Nanobody variants against a YlxR domain-containing protein from Thermaceae

Target sequence: MPVKHVPQRMCVACRARRPKRELLRIVLTEGGPVLDPSGRRPGRGAYVCPDNPECWAEKKLRRFAGAGAGVLSRALQTLLEPRDIGSTNPSDLTAQKAREG

Starting nanobody, numbered sequentially along the chain like the target: QVQLVESGGGLVQAGGSLRLSCAASGSIEDLIQMGWYRQAPGKQRELVAVIRVFLKPTYADSVEGRSTISSDNAKNTVYLQLSSLKPEDTAVYYCNAVELILFKNVILADYWGQGTQVTVSS

This is the structural model for those sequences.
Amino acid sequence: MPVKHVPQRMCVACRARRPKRELLRIVLTEGGPVLDPSGRRPGRGAYVCPDNPECWAEKKLRRFAGAGAGVLSRALQTLLEPRDIGSTNPSDLTAQKAREG
Amino acid sequence: QVQLVESGGGLVQAGGSLRLSCAASGSIEDLIQMGWYRQAPGKQRELVAVIRVFLKPTYADSVEGRSTISSDNAKNTVYLQLSSLKPEDTAVYYCNAVELILFKNVILADYWGQGTQVTVSS
Repeated sequence: MPVKHVPQRMCVACRARRPKRELLRIVLTEGGPVLDPSGRRPGRGAYVCPDNPECWAEKKLRRFAGAGAGVLSRALQTLLEPRDIGSTNPSDLTAQKAREG
Repeated sequence: QVQLVESGGGLVQAGGSLRLSCAASGSIEDLIQMGWYRQAPGKQRELVAVIRVFLKPTYADSVEGRSTISSDNAKNTVYLQLSSLKPEDTAVYYCNAVELILFKNVILADYWGQGTQVTVSS
């Protein structure tokens, strides 16, 4: 029986099938991949596990995102890695590892 | 651009409760986090509570157990319920939103509301 309320989707990295609501949506745009946490962006969606760091590795994302796999990998790590959140500047805490340039 | 409008502040007696609201508008599709910070006179702004997509909410130790952050995605609004209020909770409470931008690199941008005063009398 299919899921009555939340359809299944496949993670582009590990290819596991999971309920759509458990996955982070990504949309490919002309400017490259963008994250779509709300699921409201128009366009063709792809999905990735938000709870499995192996799914955020650049090599696992390359077939889907091509040249954009590196930036997508860093964005997923920035969004999804738990961190100690300081008291003064919320954006600096989440971007420290992802700002290697 | 993102605009944040707080409401729900005011004067309350110690032991009381308040619910703060923050409505987000504008280009909100790339917001990954919303939260509440507070600043008492002469002190640094400090975290109160944060809600991030796919992660559990995070609370400062000083309000853990007496606060709940929640979201209503249909209204693009985040709420902070504060209970068992103490005079030490007196501060201006600011709503914050974080946008994640993928360009050549990952860029995070902050947006702040103008703040709402919470005053807890003894």

All structures were computed rather than measured, as was every judgment that a swap strengthened, weakened or preserved binding.

1. L100T likely disfavored complex formation relative to the starting nanobody, which remained the parent. In CDR3, Leu100 had rested against Leu35 on a target strand and against Ala75 and Thr78 on a target helix. Threonine kept no steady contact, and other interactions lapsed too, including the hydrogen bond from binder Asn105 to target Arg74. The shorter, more polar side chain probably could not cover this largely nonpolar surface.

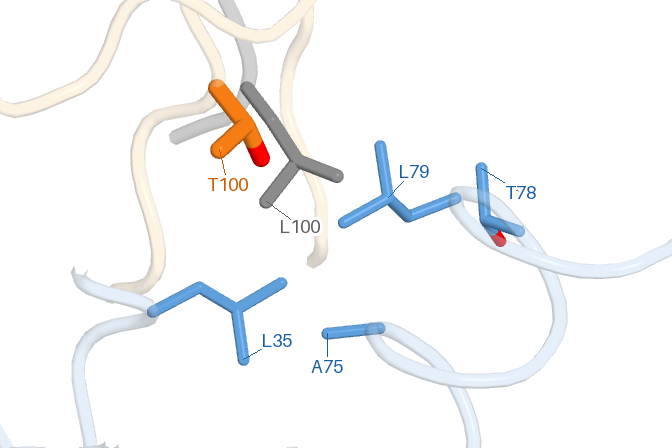
The L100T swap with target Leu35, Ala75, Thr78 and Leu79, showing the old side chain in gray, the new one in orange and the target residues in blue. Dashes in these pictures mark polar contacts in a single prediction; the discussion ignores those that don't recur across predictions.

2. When L100E was introduced into the parent, binding was predicted to weaken sharply, and the swap was dropped. The variant could not be placed reliably on the target, so its contacts were unknown. A carboxylate is costly to strip of water, and the target's Leu35, Ala75 and Thr78 offered no positive charge in return. Together with the threonine result, this suggested a need for a hydrophobic side chain at position 100.

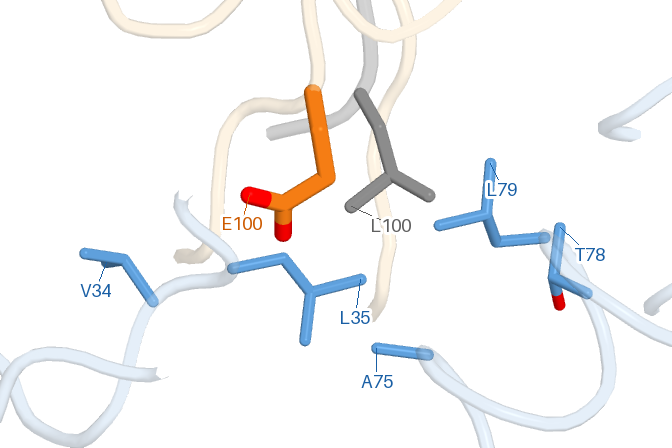
The L100E swap with target Val34, Leu35, Ala75, Thr78 and Leu79.

3. The bottom line on V53I was essentially unaffected binding in the prediction, and the parent stayed as it was. Isoleucine at this CDR2 position lay against target Pro37 and Leu79, just as valine had. Its extra carbon preserved the branched, nonpolar character but found no new partner. Binder Val50 and Thr58 lost touch with target Ile85, and binder Asn105 lost its hydrogen bond, with little apparent net cost.

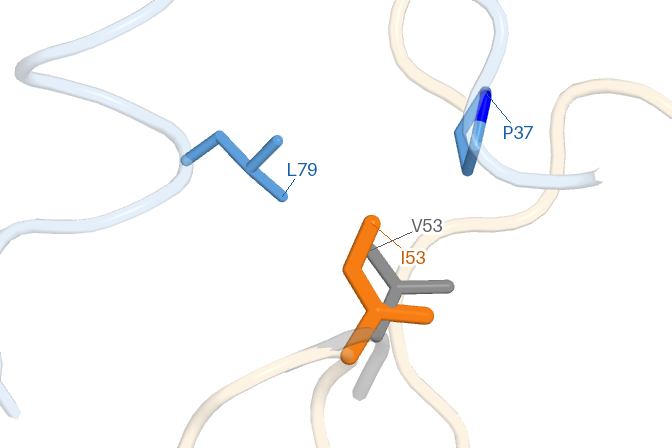
The V53I swap with target Pro37 and Leu79.

4. The binder with T58P was predicted to underperform the parent and was set aside. Thr58, in CDR2, had leaned on Ile85 in a target loop, whereas the proline variant gave no dependable model of the complex. Proline lacks a backbone amide hydrogen and restricts the chain's geometry, so it may have disturbed the end of CDR2 as well as removing the threonine contact.

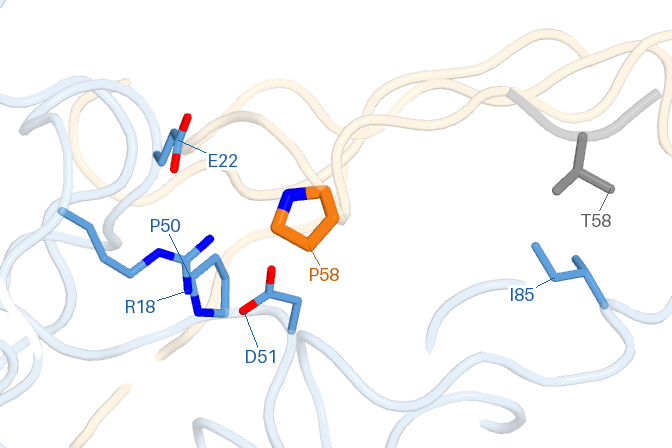
The T58P variant laid onto the earlier design's pose, with target Arg18, Glu22, Pro50, Asp51 and Ile85.

5. In terms of predicted binding, the E29D variant was about unchanged, and the parent was retained. Glu29 in CDR1 had only grazed target Pro37, and aspartate made similarly faint contact with target Pro37, Ser38 and Arg40. Shortening a peripheral side chain while keeping its charge seemed to matter little. The hydrogen bond from binder Asn105 to target Arg74 again disappeared without evident penalty.

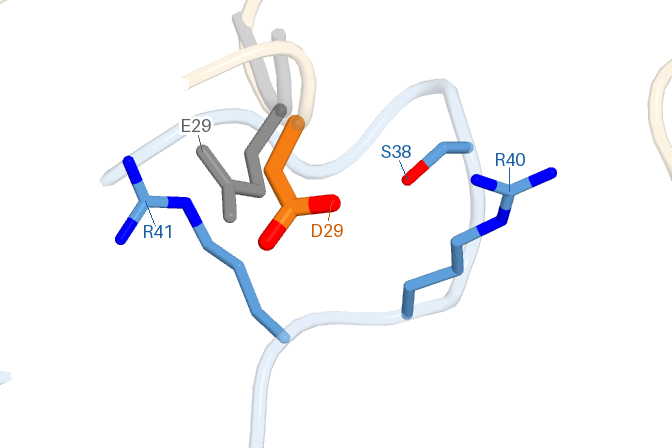
The E29D swap with target Ser38, Arg40 and Arg41.

6. K104M made the nanobody bind no differently, as far as the prediction could tell, and was not kept. Both lysine and methionine at this CDR3 position merely brushed target Val71 and Arg74. Removing a positive charge near an arginine can relieve repulsion, but this side chain was probably too loosely engaged for its chemistry to count.

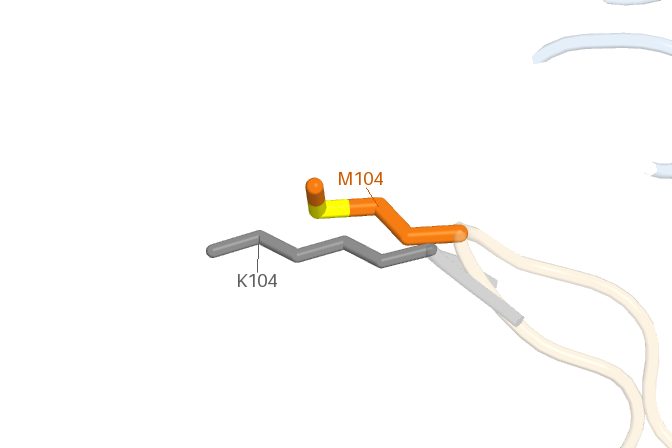
The K104M swap, with no target residue close enough to be drawn.

7. F54D likely disfavored complex formation by a wide margin and was rejected. The ring of Phe54 in CDR2 had sat against target Leu23, Leu24, Pro50 and Leu80, and with aspartate in its place the binding arrangement became uncertain. A plausible cause was the placement of a negative charge on a hydrophobic patch, with the target's acidic Glu22 also nearby.

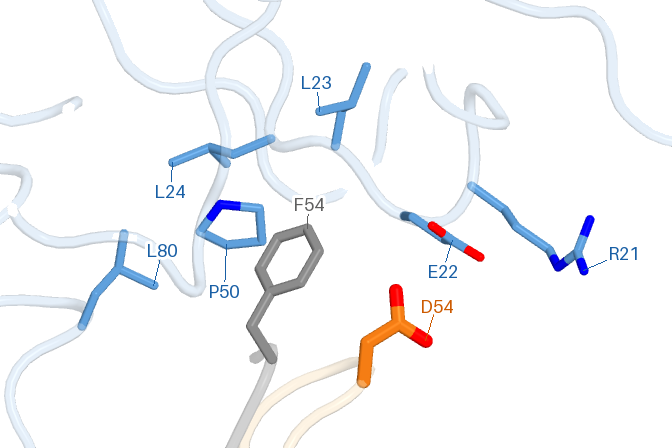
The F54D variant laid onto the earlier design's pose, with target Arg21, Glu22, Leu23, Leu24, Pro50 and Leu80.

8. With I32L in the nanobody, binding was expected to weaken, so isoleucine stayed. Ile32 in CDR1 had touched Leu79 on the target helix, but the leucine variant yielded no trustworthy pose. The two side chains are alike in size and hydrophobicity and differ in where they branch. Shape or backbone preference may therefore have mattered, although the contacts did not show how.

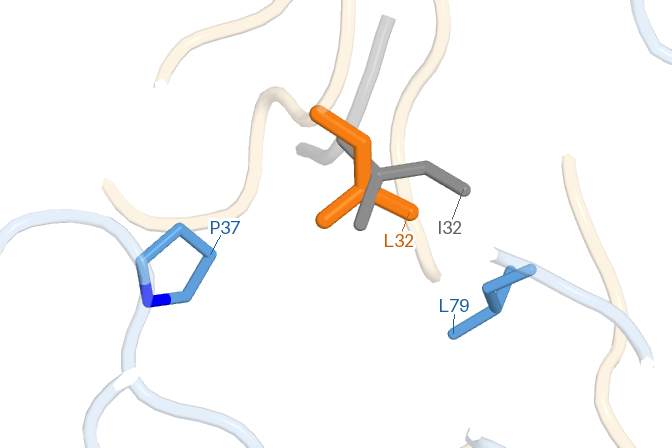
The I32L swap with target Pro37 and Leu79.

9. For F54Q, the computed verdict was poorer binding, and the parent stood. As with aspartate, no reliable placement emerged to replace the contacts of Phe54 with target Leu23, Leu24, Pro50 and Leu80. The neutral amide was less damaging than the carboxylate. That order was consistent with a patch that disfavored polar groups in general and a negative charge in particular.

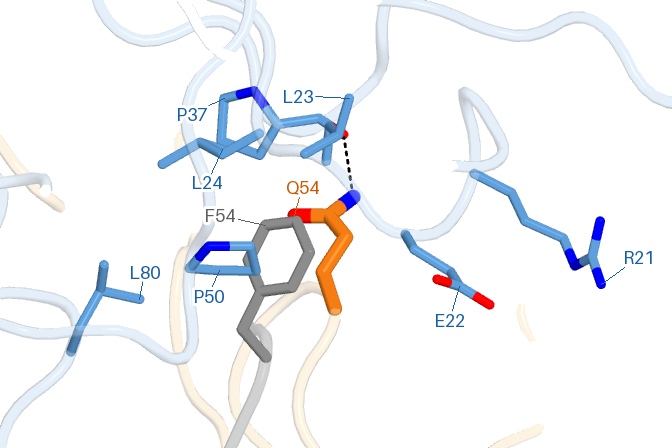
The F54Q swap with target Arg21, Glu22, Leu23, Leu24, Pro37, Pro50 and Leu80.

10. The binder carrying V53P was predicted to outbind the parent and became the new parent. Proline kept valine's contact with target Pro37 but gave up the one with target Leu79. Around it, binder Gln33 gained a hydrogen bond to target Arg83, binder Arg52 gained one to the backbone of target Glu81, and binder Phe54 reached target Glu22. Binder Arg52 and Leu100 no longer lay against target Leu79 and Leu35, respectively. Since proline itself touched less of the target, the benefit probably came from setting the CDR2 backbone in a shape that served its neighbors.

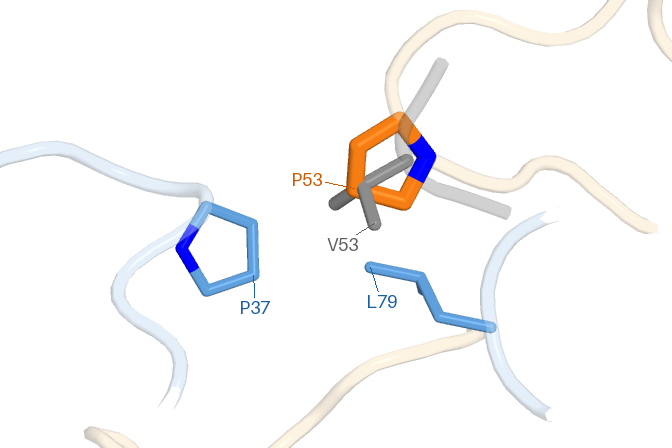
The V53P swap with target Pro37 and Leu79.

11. As to modelled binding, the L108Y variant was severely impaired relative to the new parent and was discarded. Leu108 in CDR3 had fitted against target Thr78, Ser91 and Leu93, and tyrosine held Thr78 and Leu93 but lost Ser91. Binder Val98, Leu100 and Val106 also parted from target Pro90, Ala75 and Arg74, respectively. The larger, rigid ring may have pushed CDR3 out of register, spreading the damage along the loop.

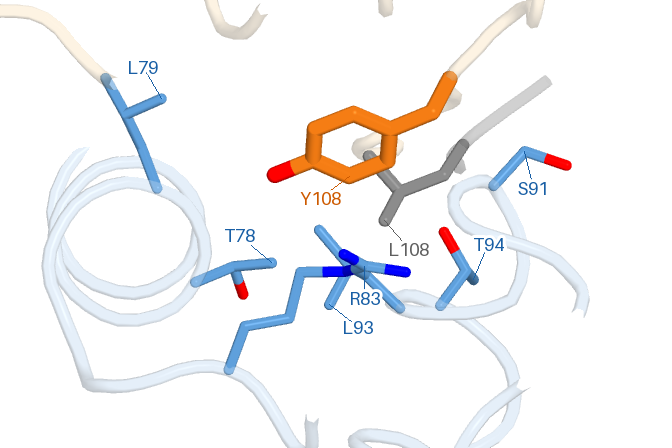
The L108Y swap with target Thr78, Leu79, Arg83, Ser91, Leu93 and Thr94.

12. F103Y left the nanobody's predicted hold on the target much as it was, and phenylalanine was retained. In this pose, either ring at this CDR3 position only skimmed target Val71. The added hydroxyl presumably remained in solvent, where it neither gained a partner nor paid a price for burial.

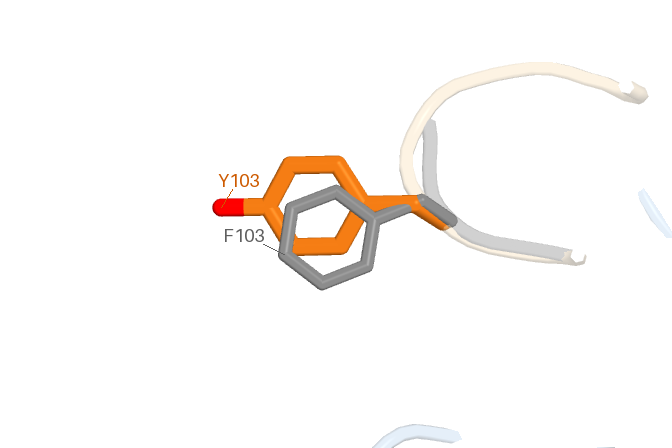
The F103Y swap, with no target residue near enough to be shown.

13. V106E likely worked strongly against complex formation and was not adopted. Val106 in CDR3 had lain along target Arg74, Ala75 and Thr78. Glutamate formed a salt bridge with Arg74 and a hydrogen bond to the backbone of Ala75, but gave up the nonpolar contact with Ala75 and Thr78. Binder Phe54, Leu100 and Leu108 also lost target Leu80, Ala75 and Leu93, respectively. The new polar interactions apparently could not repay the cost of desolvating a charge and loosening the hydrophobic fit.

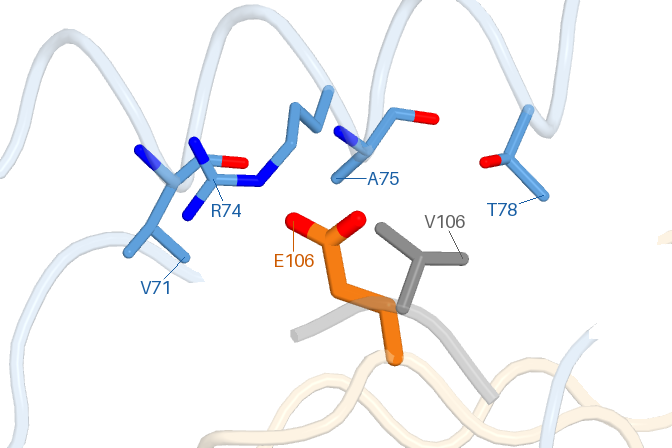
The V106E swap with target Val71, Arg74, Ala75 and Thr78.

14. On introducing L55M, binding was predicted to stay about the same, and the parent was kept. Methionine took over leucine's contact with target Leu80, while the adjacent binder Phe54 slipped away from target Glu22. This CDR2 position seemed to accept either a branched or a flexible hydrophobic side chain of similar size.

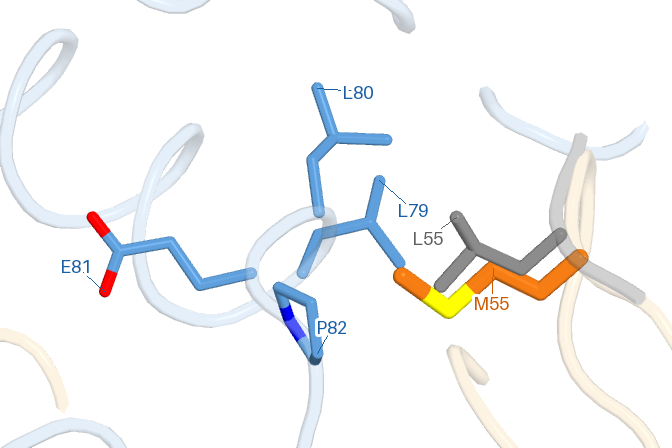
The L55M swap with target Leu79, Leu80, Glu81 and Pro82.

15. The upshot of P53T was poorer predicted binding, so proline stayed. Threonine still touched target Pro37, and the only contact lost was that of binder Phe54 with target Glu22. The same loss had been tolerated with L55M, so the contacts alone did not explain the decline. Valine, isoleucine and threonine had now all fallen short of proline, which supported the idea that its backbone constraint was what helped.

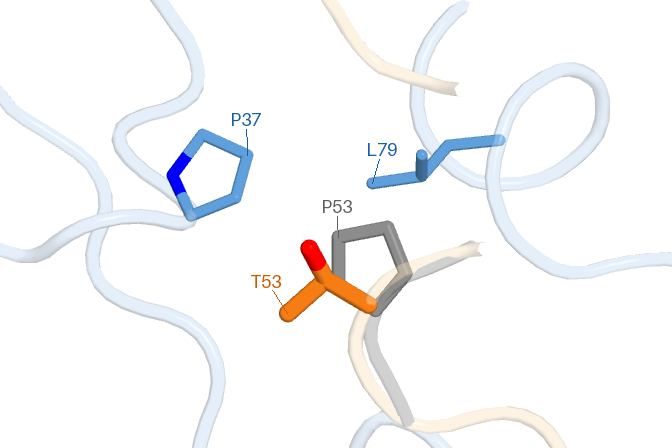
The P53T swap with target Pro37 and Leu79.

16. The binder with D110S roughly matched the parent in predicted binding and did not replace it. Asp110 in CDR3 had rested on target Pro90 and hydrogen-bonded to target Ser91, whereas serine only glanced off target Gly86 and Thr88. The pose shifted, breaking the contacts of binder Gln33 with target Arg83 and binder Tyr37 with target Pro90. In exchange, binder Ile32 met target Ile85, and binder Arg52 bonded to the backbone of target Thr78 and Arg83 while escaping an unfavorable approach to the charge of Arg83. Gains and losses appeared to cancel.

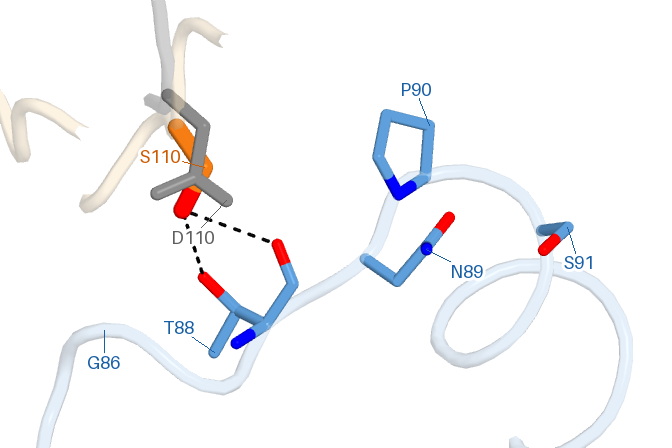
The D110S swap with target Gly86, Thr88, Asn89, Pro90 and Ser91.

17. In predicted binding, the F54A variant was greatly improved, and it became the parent, carrying V53P with it. Alanine kept phenylalanine's contacts with target Glu22, Leu23 and Leu24 but no longer reached target Pro50 or Leu80. The nanobody shifted, and its framework residues Tyr37 and Arg45 gained hydrogen bonds to the backbone of target Ile85 and Thr88, respectively. Binder Ile32 moved from target Leu79 to target Pro37, while binder Pro53 left that proline and binder Arg52 lost its bond to target Glu81. Removing the ring probably allowed a better overall seating. Unlike aspartate and glutamine, which had been tested before Pro53 was present, alanine made room without bringing a polar group to the patch.

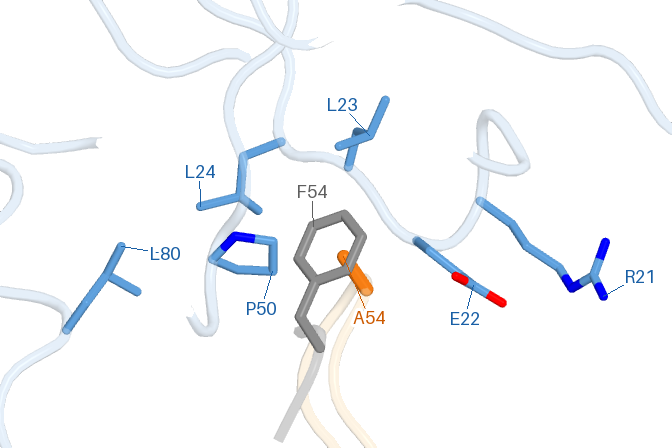
The F54A swap with target Arg21, Glu22, Leu23, Leu24, Pro50 and Leu80.

18. A54L was computed to make the nanobody bind far worse than its alanine parent and was dropped. Leucine touched target Leu24 and Pro50 but lost target Glu22 and Leu23. The pose shifted again, restoring older contacts of binder Ile32 with target Leu79 and binder Pro53 with target Pro37. Binder Ile32, Leu55 and Leu100 meanwhile lost target Pro37, Pro50 and Leu35, respectively. This partial reversal suggested that the favored seating required a small residue at position 54, and that hydrophobicity alone was not enough.

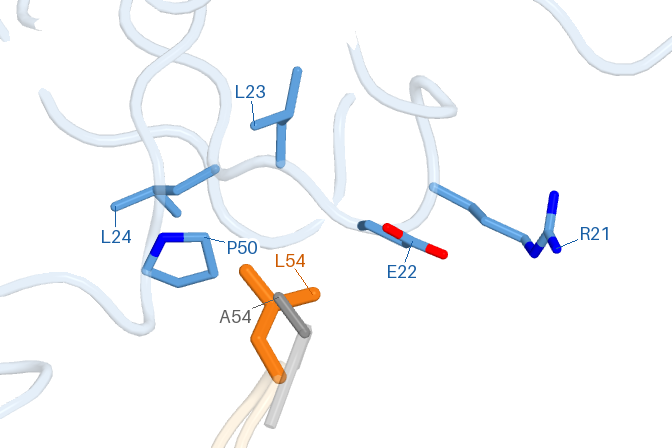
The A54L swap with target Arg21, Glu22, Leu23, Leu24 and Pro50.

19. L108P likely disfavored complex formation heavily, and the parent was retained. Leu108 had lain against target Ser91 and Leu93, but proline touched target Arg83 instead, in a displaced pose. Binder Tyr37 lost both its backbone partner at target Ile85 and its contact with target Pro90, and binder Glu29 came close to the like charge of target Asp36. Renewed contacts from binder Ile32 and Pro53, and relief of the repulsion at binder Arg52, evidently did not compensate. Proline may have bent CDR3 while failing to fill leucine's place, and as with tyrosine, the disruption spread well beyond the swap.

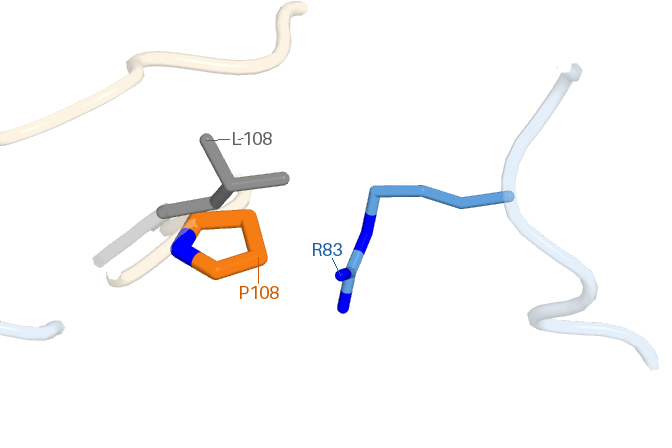
The L108P swap with target Arg83, the old binder being laid onto the new pose.

The best design overall was V53P/F54A, which was predicted to bind far better than the starting nanobody and had a confidently modelled interface.

Final sequence: QVQLVESGGGLVQAGGSLRLSCAASGSIEDLIQMGWYRQAPGKQRELVAVIRPALKPTYADSVEGRSTISSDNAKNTVYLQLSSLKPEDTAVYYCNAVELILFKNVILADYWGQGTQVTVSS

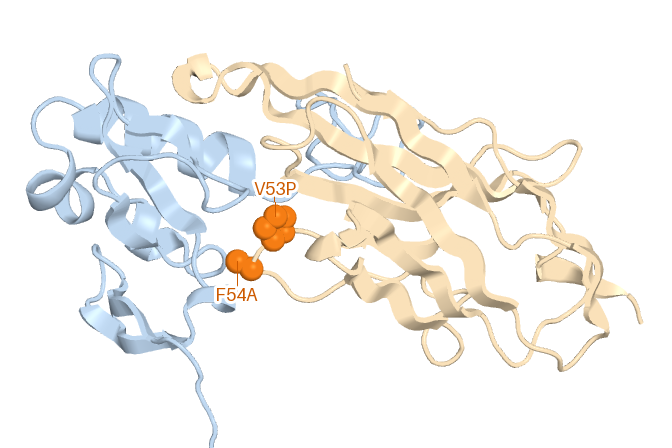
The whole final complex, with the target in pale blue, the binder in pale orange and the side chains that differ from the start as orange spheres.

The predictions favored a binder with a compact, constrained CDR2. Proline was preferred at position 53, apparently for its backbone shape, and a small nonpolar alanine at position 54 suited target Glu22, Leu23 and Leu24. Beside them, binder Leu55 met target Pro50, and binder Ile32 met target Pro37.

Across the target's helix and adjoining surface, the models favored hydrophobic CDR3 side chains. Binder Leu100 lay on target Leu35, binder Val106 on target Ala75, Thr78, Leu79 and Leu93, and binder Leu108 on target Ser91 and Leu93. In the final pose, binder Phe103 covered target Pro33, Val34, Leu35, Leu72, Ala75 and Leu76, so its earlier tolerance of tyrosine may no longer apply.

The target loop from Ile85 to Ser91 was held by both nonpolar contact and hydrogen bonds. Binder Leu47, Val50 and Thr58 gathered around target Ile85, and binder Tyr37, Asn96, Val98 and Trp112 around target Pro90. Binder Tyr37 and Arg45 bonded to the loop's backbone, and binder Asp110 to target Ser91, although serine at 110 had been tolerated in an earlier pose. Most of these positions were never varied, so their roles rested on the model alone.

The predictions argued against polar or charged residues at binder positions 54 and 100, and against glutamate at 106, even with a salt bridge on offer. They also disfavored bulk at 54, leucine at 32, proline at 58, and tyrosine or proline at 108, while the swaps tried at the peripheral positions 29 and 104 made little difference. Above all, they favored side chains that let the whole nanobody seat well, even when those side chains themselves touched less of the target.